Client: The target is a bacterial phage tail protein with this sequence: MALGLIVKTGRILTAKLLLGQAVDGITHCAIGDGDASFSDPQNPPAPDIGQTGLRNERARKRYYKRTFLKEDAEGALLVNGVRYLETGEETNTIGIFFRFDEAEANGITIREYGFFGGDVQYVQSVTGDLAMGGVFHQDTNPTGEVLHPGYLYEVKNIPDFNKISDTRVELVGIIKI

The starting design is a 63-residue minibinder: MTFYQRIELTYKKGGKTIVIIMDFSSSDDDDDDDDDDYYYRVREYDDDGNYTEELKKYEYLLR

Predicted complex (target, then binder):
């Protein structure tokens, strides 16, 4: 089983932020159904450090929450054995929260996910849900609907599961500096 | 830098709320391999917010 990978463009985005460039951090999470190399669902391929996107992106969502976290034994958020509280205090730890609701992204076999940042932009003709942080579906947006897909920061290839109606999928990224 | 992730799938079954939980981590070293099968946790919540939790191998994940 391969770990998730912080890819080259993610490292570049970190460098741009440290240089003080006026770009945003991680803002979007994408899900995809992979490619032919995902032939064994229980043994997904390793990600490539040079990849700039998912193998086959099917949908993406803007975060619904981005906040500092602090470790706390009473914290409600338990990830990899560590408990966290959301906090307004400035810490070295952040949480970035994404959600595909029960009516969103249904019919997608999720084999991969990734986080994107650095000024994700849409063509102006794409309005409504995308502008309000809704789900962007590649199948429902013509080629060229995304002007700038942003910088892929991190990608993980996973054993597949299906997003079906009446199921909510939540993804949380926790970064400690 | 440390980058952890959680994926949660939440749905209703038989009047109970079911949450499937997968925890992951990411590295900046593509030689950093793991050793084993994928696992997930299944929580079943009752109306009072109490839950049971069971660890399962991926091969039993709903498909």
């Amino acid at each position: 089983m391969a770990l998730g990978l912080i890819v080259k463009t993610g490292r570049i985005l970190t460098a741009k932020l440290l240089l003080g460039q006026a770009v945003d951090g991680i803002t979007h999470c994408a899900i995809g159904d992979g490619d032919a190399s995902f032939s064994d669902p229980q043994n997904p391929p390793a990600p490539d450090i040079g990849q700039t996107g998912l193998r086959n992106e099917r949908a993406r969502k803007r975060y619904y929450k981005r906040t500092f976290l602090k470790e706390d034994a009473e914290g409600a958020l338990l990830v990899n054995g560590v408990r966290y509280l959301e906090t307004g205090e400035e810490t070295n730890t952040i949480g970035i929260f994404f959600r595909f609701d029960e009516a969103e992204a249904n019919g997608i076999t999720i084999r991969e996910y990734g986080f994107f940042g650095g000024d994700v932009q849409y063509v102006q003709s794409v309005t409504g849900d995308l502008a309000m942080g809704g789900v962007f579906h590649q199948d429902t947006n013509p080629t060229g609907e995304v002007l700038h897909p942003g910088y892929l920061y991190e990608v993980k290839n996973i054993p597949d599961f299906n997003k079906i109606s009446d199921t909510r999928v939540e993804l949380v990224g926790i970064i400690k500096i | 830098m440390t980058f952890y992730q959680r994926i949660e799938l939440t749905y209703k079954k038989g009047g109970k709320t079911i949450v499937i939980i997968m925890d992951f981590s990411s590295s900046d070293d593509d030689d950093d391999d793991d050793d084993d099968d994928y696992y997930y946790r299944v929580r079943e919540y009752d109306d009072d917010g109490n839950y049971t939790e069971e660890l399962k191998k991926y091969e039993y994940l709903l498909r």

How does it sit on the target?

Consultant: All the structures and binding changes here come from computation, not measurement. The binder's first strand pairs with the target strand running from R168 to K176, laying binder F3, Q5, I7 and L9 over a surface that includes target Y113, F115 and F161. Its second strand pairs with target G4 and I6 through S25 and S27. Farther along, binder Y58 and R63 reach target D160. This design is the current lead until a mutant outperforms it.

Client: Is D23E something I'd regret ordering, binding-wise?

Consultant: Probably; predicted binding gets worse. Either acid touches target V79 and N80 and hydrogen-bonds to the N80 backbone, so local contacts don't explain it. Elsewhere, binder M1 and F3 lose target I6, and the salt bridge from binder R63 to target D160 disappears.

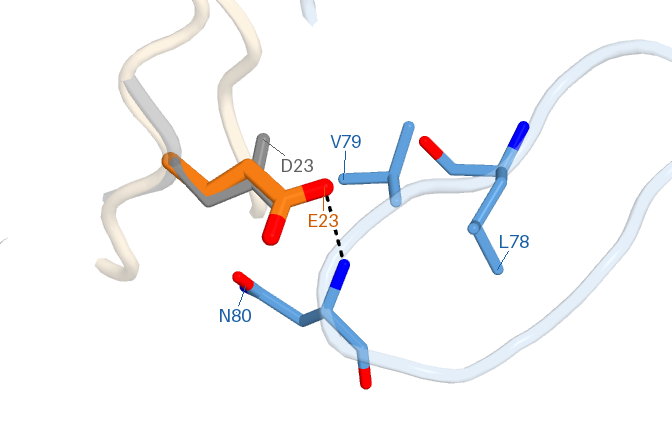
D23E beside target L78, V79 and N80, with the old side chain gray, the new one orange and target residues blue. Here and below, any dashes link polar atoms that lie close in one sampled model; the text follows the consensus of the predictions, so the two can differ.

Client: Can you tell me whether T2Y with Q5D damages the interface?

Consultant: Yes, predicted binding suffers. Binder position 2 keeps its backbone bond to target K176. At position 5, aspartate gives up glutamine's hydrogen bond to target Y113 and gains a salt bridge with target K156, but sits near target E154. Repulsion between the acids may contribute, though the two mutations aren't separated.

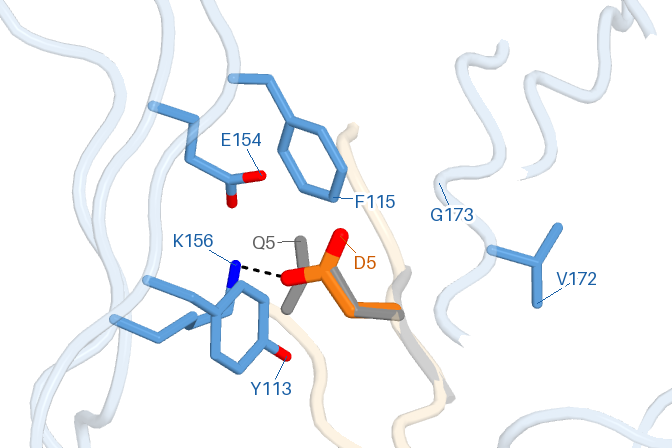
Q5D among target Y113, F115, E154 and K156.

Client: Does the mutant with Y11R and F24R enhance binding?

Consultant: No, it is expected to reduce binding. Binder position 11 touches target T167 either way. Binder F24, however, lies against target Y113, K156 and I158, with a backbone hydrogen bond to target N80, whereas arginine only grazes N80. Losing that aromatic cover is a plausible cause, though Y11R could share the blame.

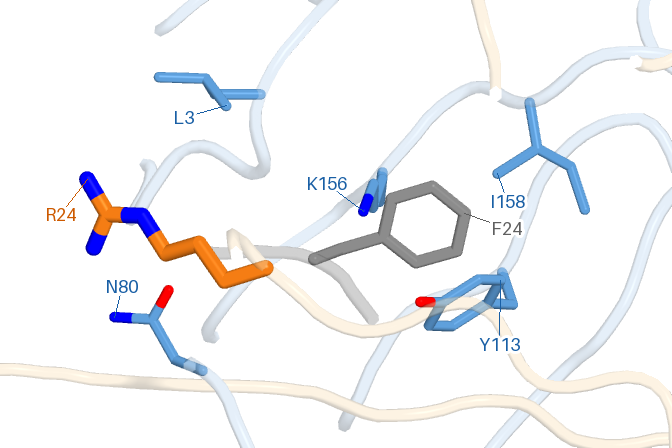
F24R with target N80, Y113, K156 and I158.

Client: If Y4F went into the binder, would the complex be more or less stable?

Consultant: Less stable, by prediction. Both rings rest against target N80, and the backbone bond to target I174 remains. The mutation removes only a hydroxyl, so this spot may prefer some polarity, but the contacts show no clear cause.

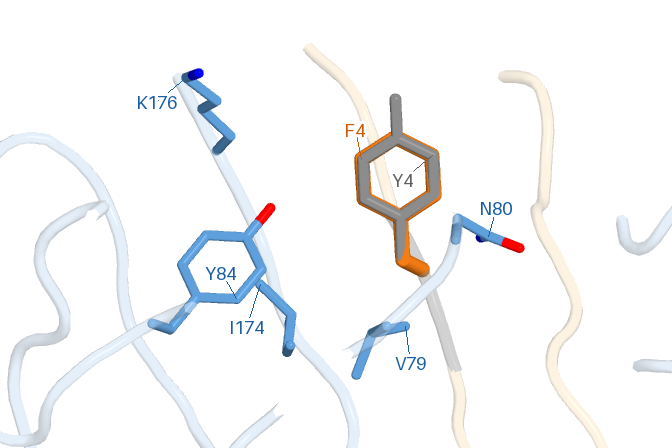
Y4F near target V79, N80, Y84 and I174.

Client: What happens to binding when the binder carries S26F and D34F?

Consultant: Predicted binding deteriorates sharply, and the binder has no reliable placement. Binder S26 fits against target G4 and E154 and hydrogen-bonds to E154, while binder D34 only brushes target M1. I suspect a ring is too bulky for the serine's space, but there are no trustworthy new contacts to check.

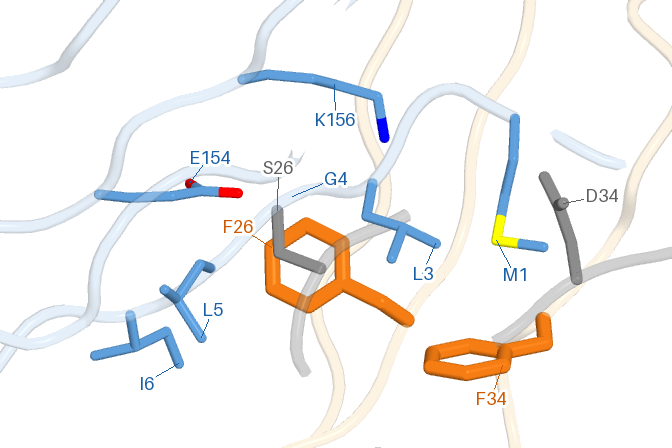
S26F and D34F with target M1, G4 and E154.

Client: What is the expected outcome of S26W, D29S and Y58N, relative to the current lead?

Consultant: Likely severely impaired, with the binding position again uncertain. Binder position 26 receives an even larger ring. Binder D29 has only marginal contacts, but Y58 touches target Q42 and P159 and hydrogen-bonds to target D160. Crowding at 26, loss of the tyrosine, or both could be responsible.

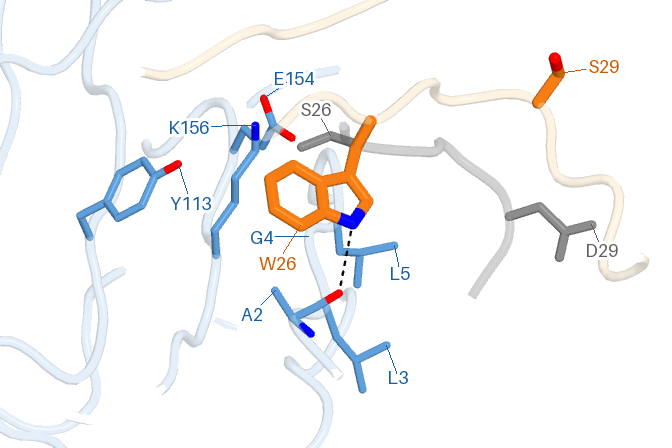
S26W and D29S with target G4, L5 and E154.

Client: Would I regret ordering D28N with D33T?

Consultant: No, the pair improves predicted binding and becomes the current lead. Binder position 28 keeps its backbone hydrogen bond to target R11. T33 settles against target A2, which the aspartate hardly reached, and binder D32 gains a backbone bond to target L3. Removing two charges from this very acidic loop may help it lie along the target's N-terminus.

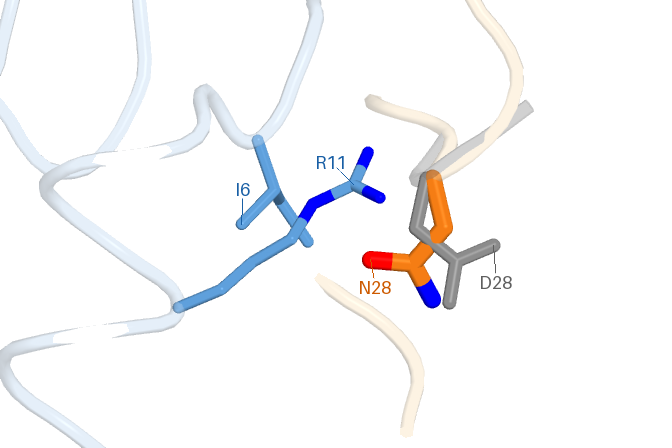
D28N beside target I6 and R11.

Client: Does E59D damage the interface?

Consultant: No, predicted binding holds, and the lead stays as it is. Binder E59 only skims target Q42, and the shorter aspartate has no consistent contact, so there seems little to lose.

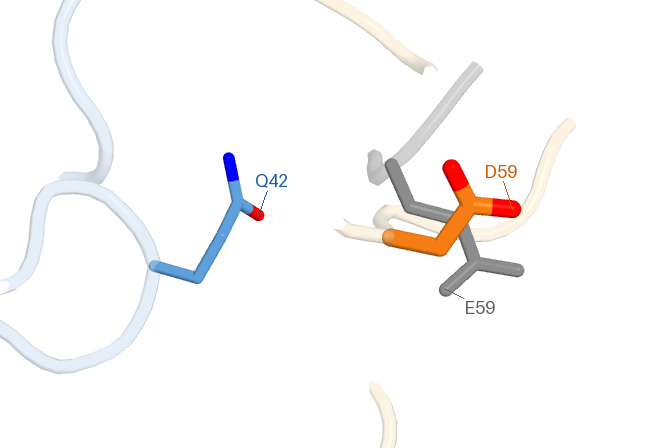
E59D near target Q42.

Client: Does D30E enhance binding?

Consultant: Yes, it is predicted to, and it joins the current lead. Binder D30 touches only target L5. Glutamate keeps that contact and reaches target I49, hydrogen-bonding to its backbone. The added reach seems to outweigh a closer approach to the negative charge of target D48.

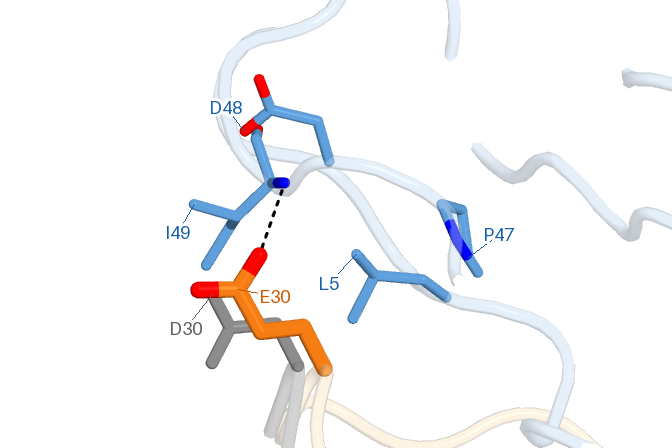
D30E with target L5, D48 and I49.

Client: With L9I, would the complex be more or less stable?

Consultant: About equally stable in the prediction, so leucine stays. Binder L9 touches target F161 and T167, while isoleucine keeps only F161. Hydrophobic contact with that ring may be what counts here.

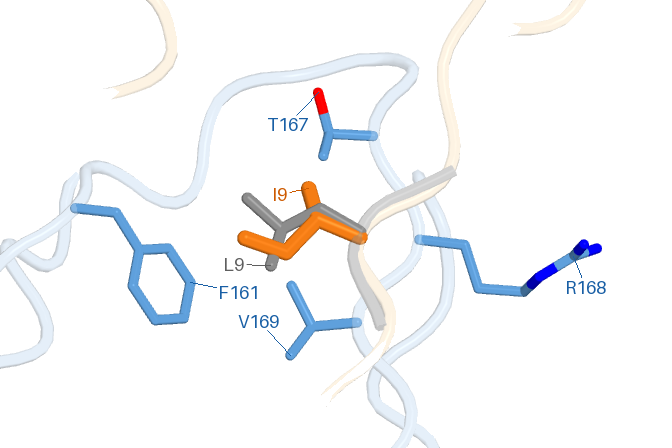
L9I beside target F161, T167 and V169.

Client: What happens to binding with R63F?

Consultant: It is predicted to deteriorate greatly. In the current lead, binder R63 makes only a glancing contact with target N162, and phenylalanine finds no stable partner. Binder Y58 also loses a hydrogen bond to target D160. A positive charge may be useful near that acid, but the contacts hardly account for so large a drop.

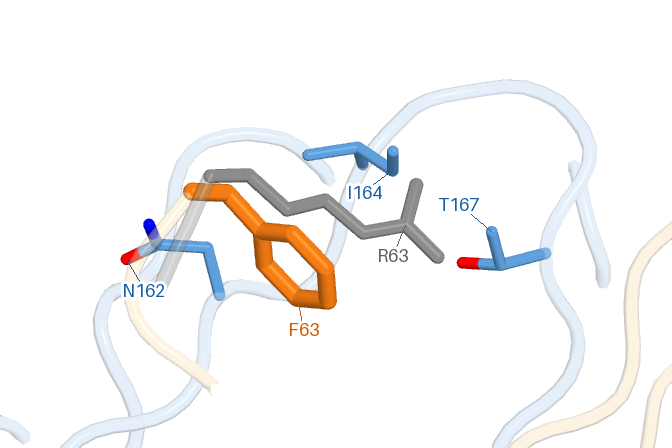
R63F near target N162, I164 and T167.

Client: How should R6Y with S26T compare with the current lead?

Consultant: Predicted binding is heavily impaired. At binder position 6, tyrosine keeps target V79 and V172 and adds L77, but loses arginine's hydrogen bond to the target L78 backbone. Binder T26 retains the bond to target E154 while also meeting target L5 and I6, and binder D32 loses its pairing with target L3. Even one added methyl may crowd this spot, though the tyrosine could also be at fault.

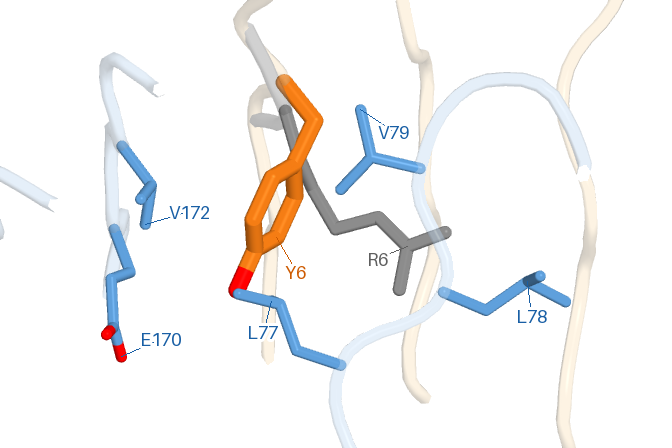
R6Y with target L77, L78, V79 and V172.

Client: Is Q5E an order I'd regret?

Consultant: Probably; predicted binding gets much worse. Glutamate still lies against target Y113 and F115, but loses the hydrogen bond to Y113 and brings a negative charge close to target E154. With almost no change in shape, this mutation points to charge and hydrogen bonding, which also fits the mutant containing Q5D.

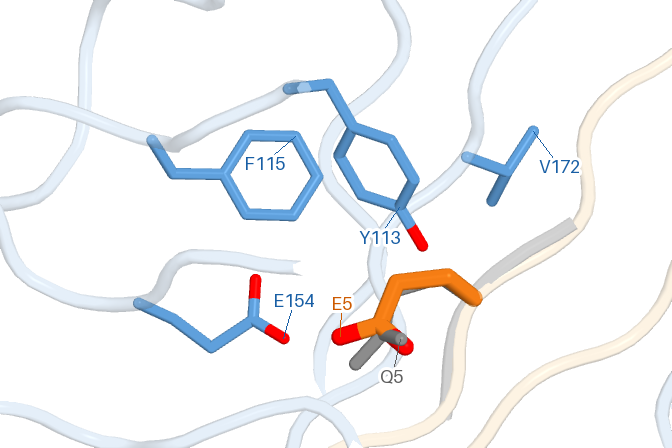
Q5E among target Y113, F115 and E154.

Client: Do F3I, F24Y and D29G together harm the interface?

Consultant: Yes, binding is expected to suffer. At binder position 3, isoleucine loses the ring's contacts with target F115 and G173. Binder Y24 still covers target Y113, K156 and I158, but the backbone bond to target N80 goes. Binder position 29 remains at the fringe of target L5. No single mutation can be blamed.

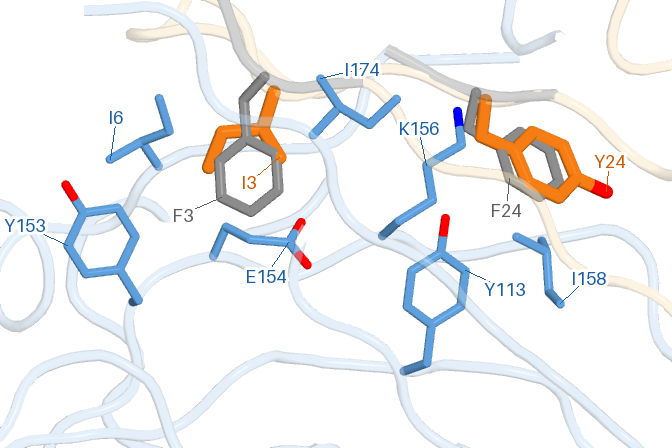
F3I and F24Y with target I6, Y113, Y153, E154, K156 and I158.

Client: Does S27L enhance binding?

Consultant: No, it greatly reduces predicted binding. Binder S27 makes backbone hydrogen bonds with target G4 and I6 and touches target L3. With leucine, those bonds vanish and only faint contact remains. The larger side chain presumably keeps the strands from closing together.

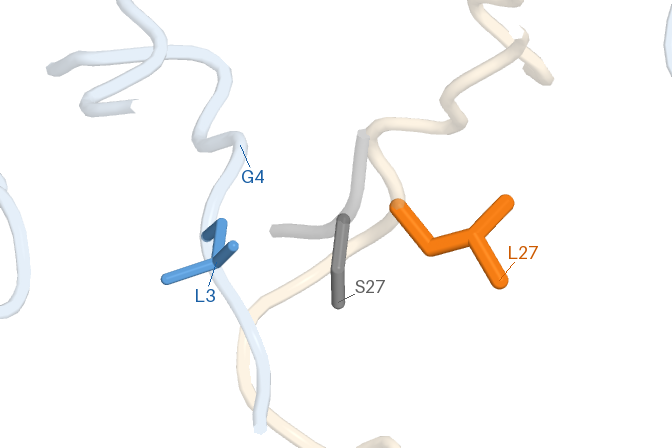
S27L beside target L3 and G4.

Client: Would Y4D, E8T and E30P make the complex more or less stable?

Consultant: More stable, as modelled, and all three enter the current lead. Binder D4 hydrogen-bonds to target N80, where tyrosine merely rested against it. T8 keeps the backbone bond to target E170 without placing an acid beside it. P30 retains target L5, giving up target I49 but also the like charge near target D48. The new bond and reduced repulsion could both help, though the credit can't be divided.

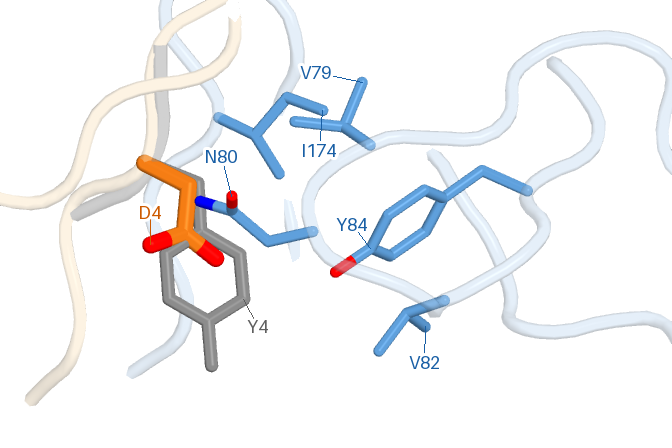
Y4D with target V79, N80, Y84 and I174.

Client: What happens to binding with R6I and I7V?

Consultant: It is predicted to stay level, so neither is kept. Binder I6 still touches target V79 and V172 but lacks the bond to the target L78 backbone. Binder V7 keeps target Y113 and L171 and loses F161. That arginine bond looks dispensable, so its loss alone is unlikely to explain the mutant containing R6Y.

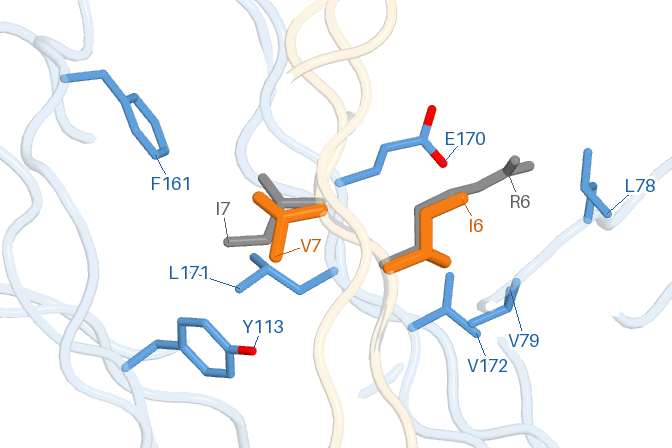
R6I and I7V with target L78, V79, Y113, F161, L171 and V172.

Client: What do you expect from F3N with R41K, relative to the current lead?

Consultant: Comparable predicted binding, so the lead is unchanged. At binder position 3, asparagine sheds most of the ring's contacts, including target I6, F115 and Y153. It keeps target I175 and hydrogen-bonds to target E154 and the K176 backbone, which may compensate. Either residue at binder position 41 scarcely reaches target L78.

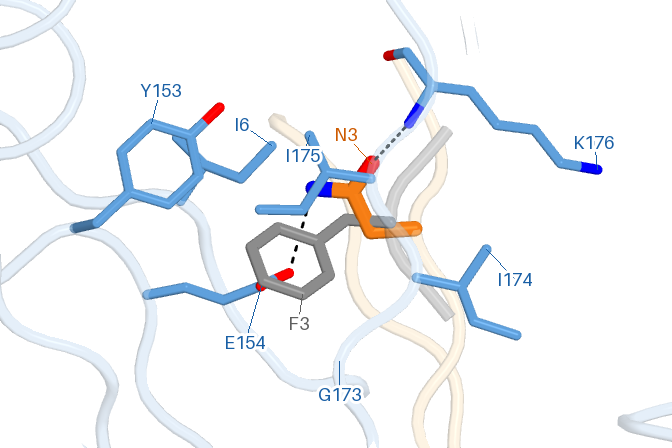
F3N with target I6, Y153, E154, I175 and K176.

Client: Which design comes out best overall?

Consultant: The one carrying Y4D, E8T, D28N, D30P and D33T relative to the start. Its predicted binding is far better, and its modelled interface is confident. Its sequence is: MTFDQRITLTYKKGGKTIVIIMDFSSSNDPDDTDDDDYYYRVREYDDDGNYTEELKKYEYLLR

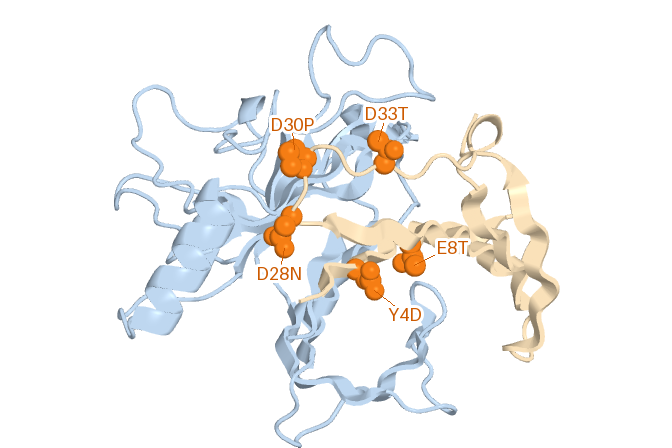
The final complex, with the target pale blue, the binder pale orange and the side chains that differ from the start as orange spheres.

Client: So what does this target want from a binder?

Consultant: The predictions favor backbone pairing on two fronts: binder positions 2 to 10 along target R168 to K176, and positions 25 to 34 along the target's N-terminus. They favor small serines at binder 26 and 27 and neutral glutamine at 5, beside target Y113 and E154. Hydrophobic side chains suit binder 7 and 9, near target L171 and F161, and phenylalanine suits 24. Binder 3 accommodates a ring or, apparently, a hydrogen-bonding asparagine. The best design also has a polar partner for target N80 at binder 4, keeps D23, Y58 and R63, and carries fewer acids in the loop after the second strand.

The predictions argue against bulk at binder 27 and probably 26, an acid at 5, and phenylalanine at 4 or 63. An acid at binder 8, facing target E170, may also be best avoided.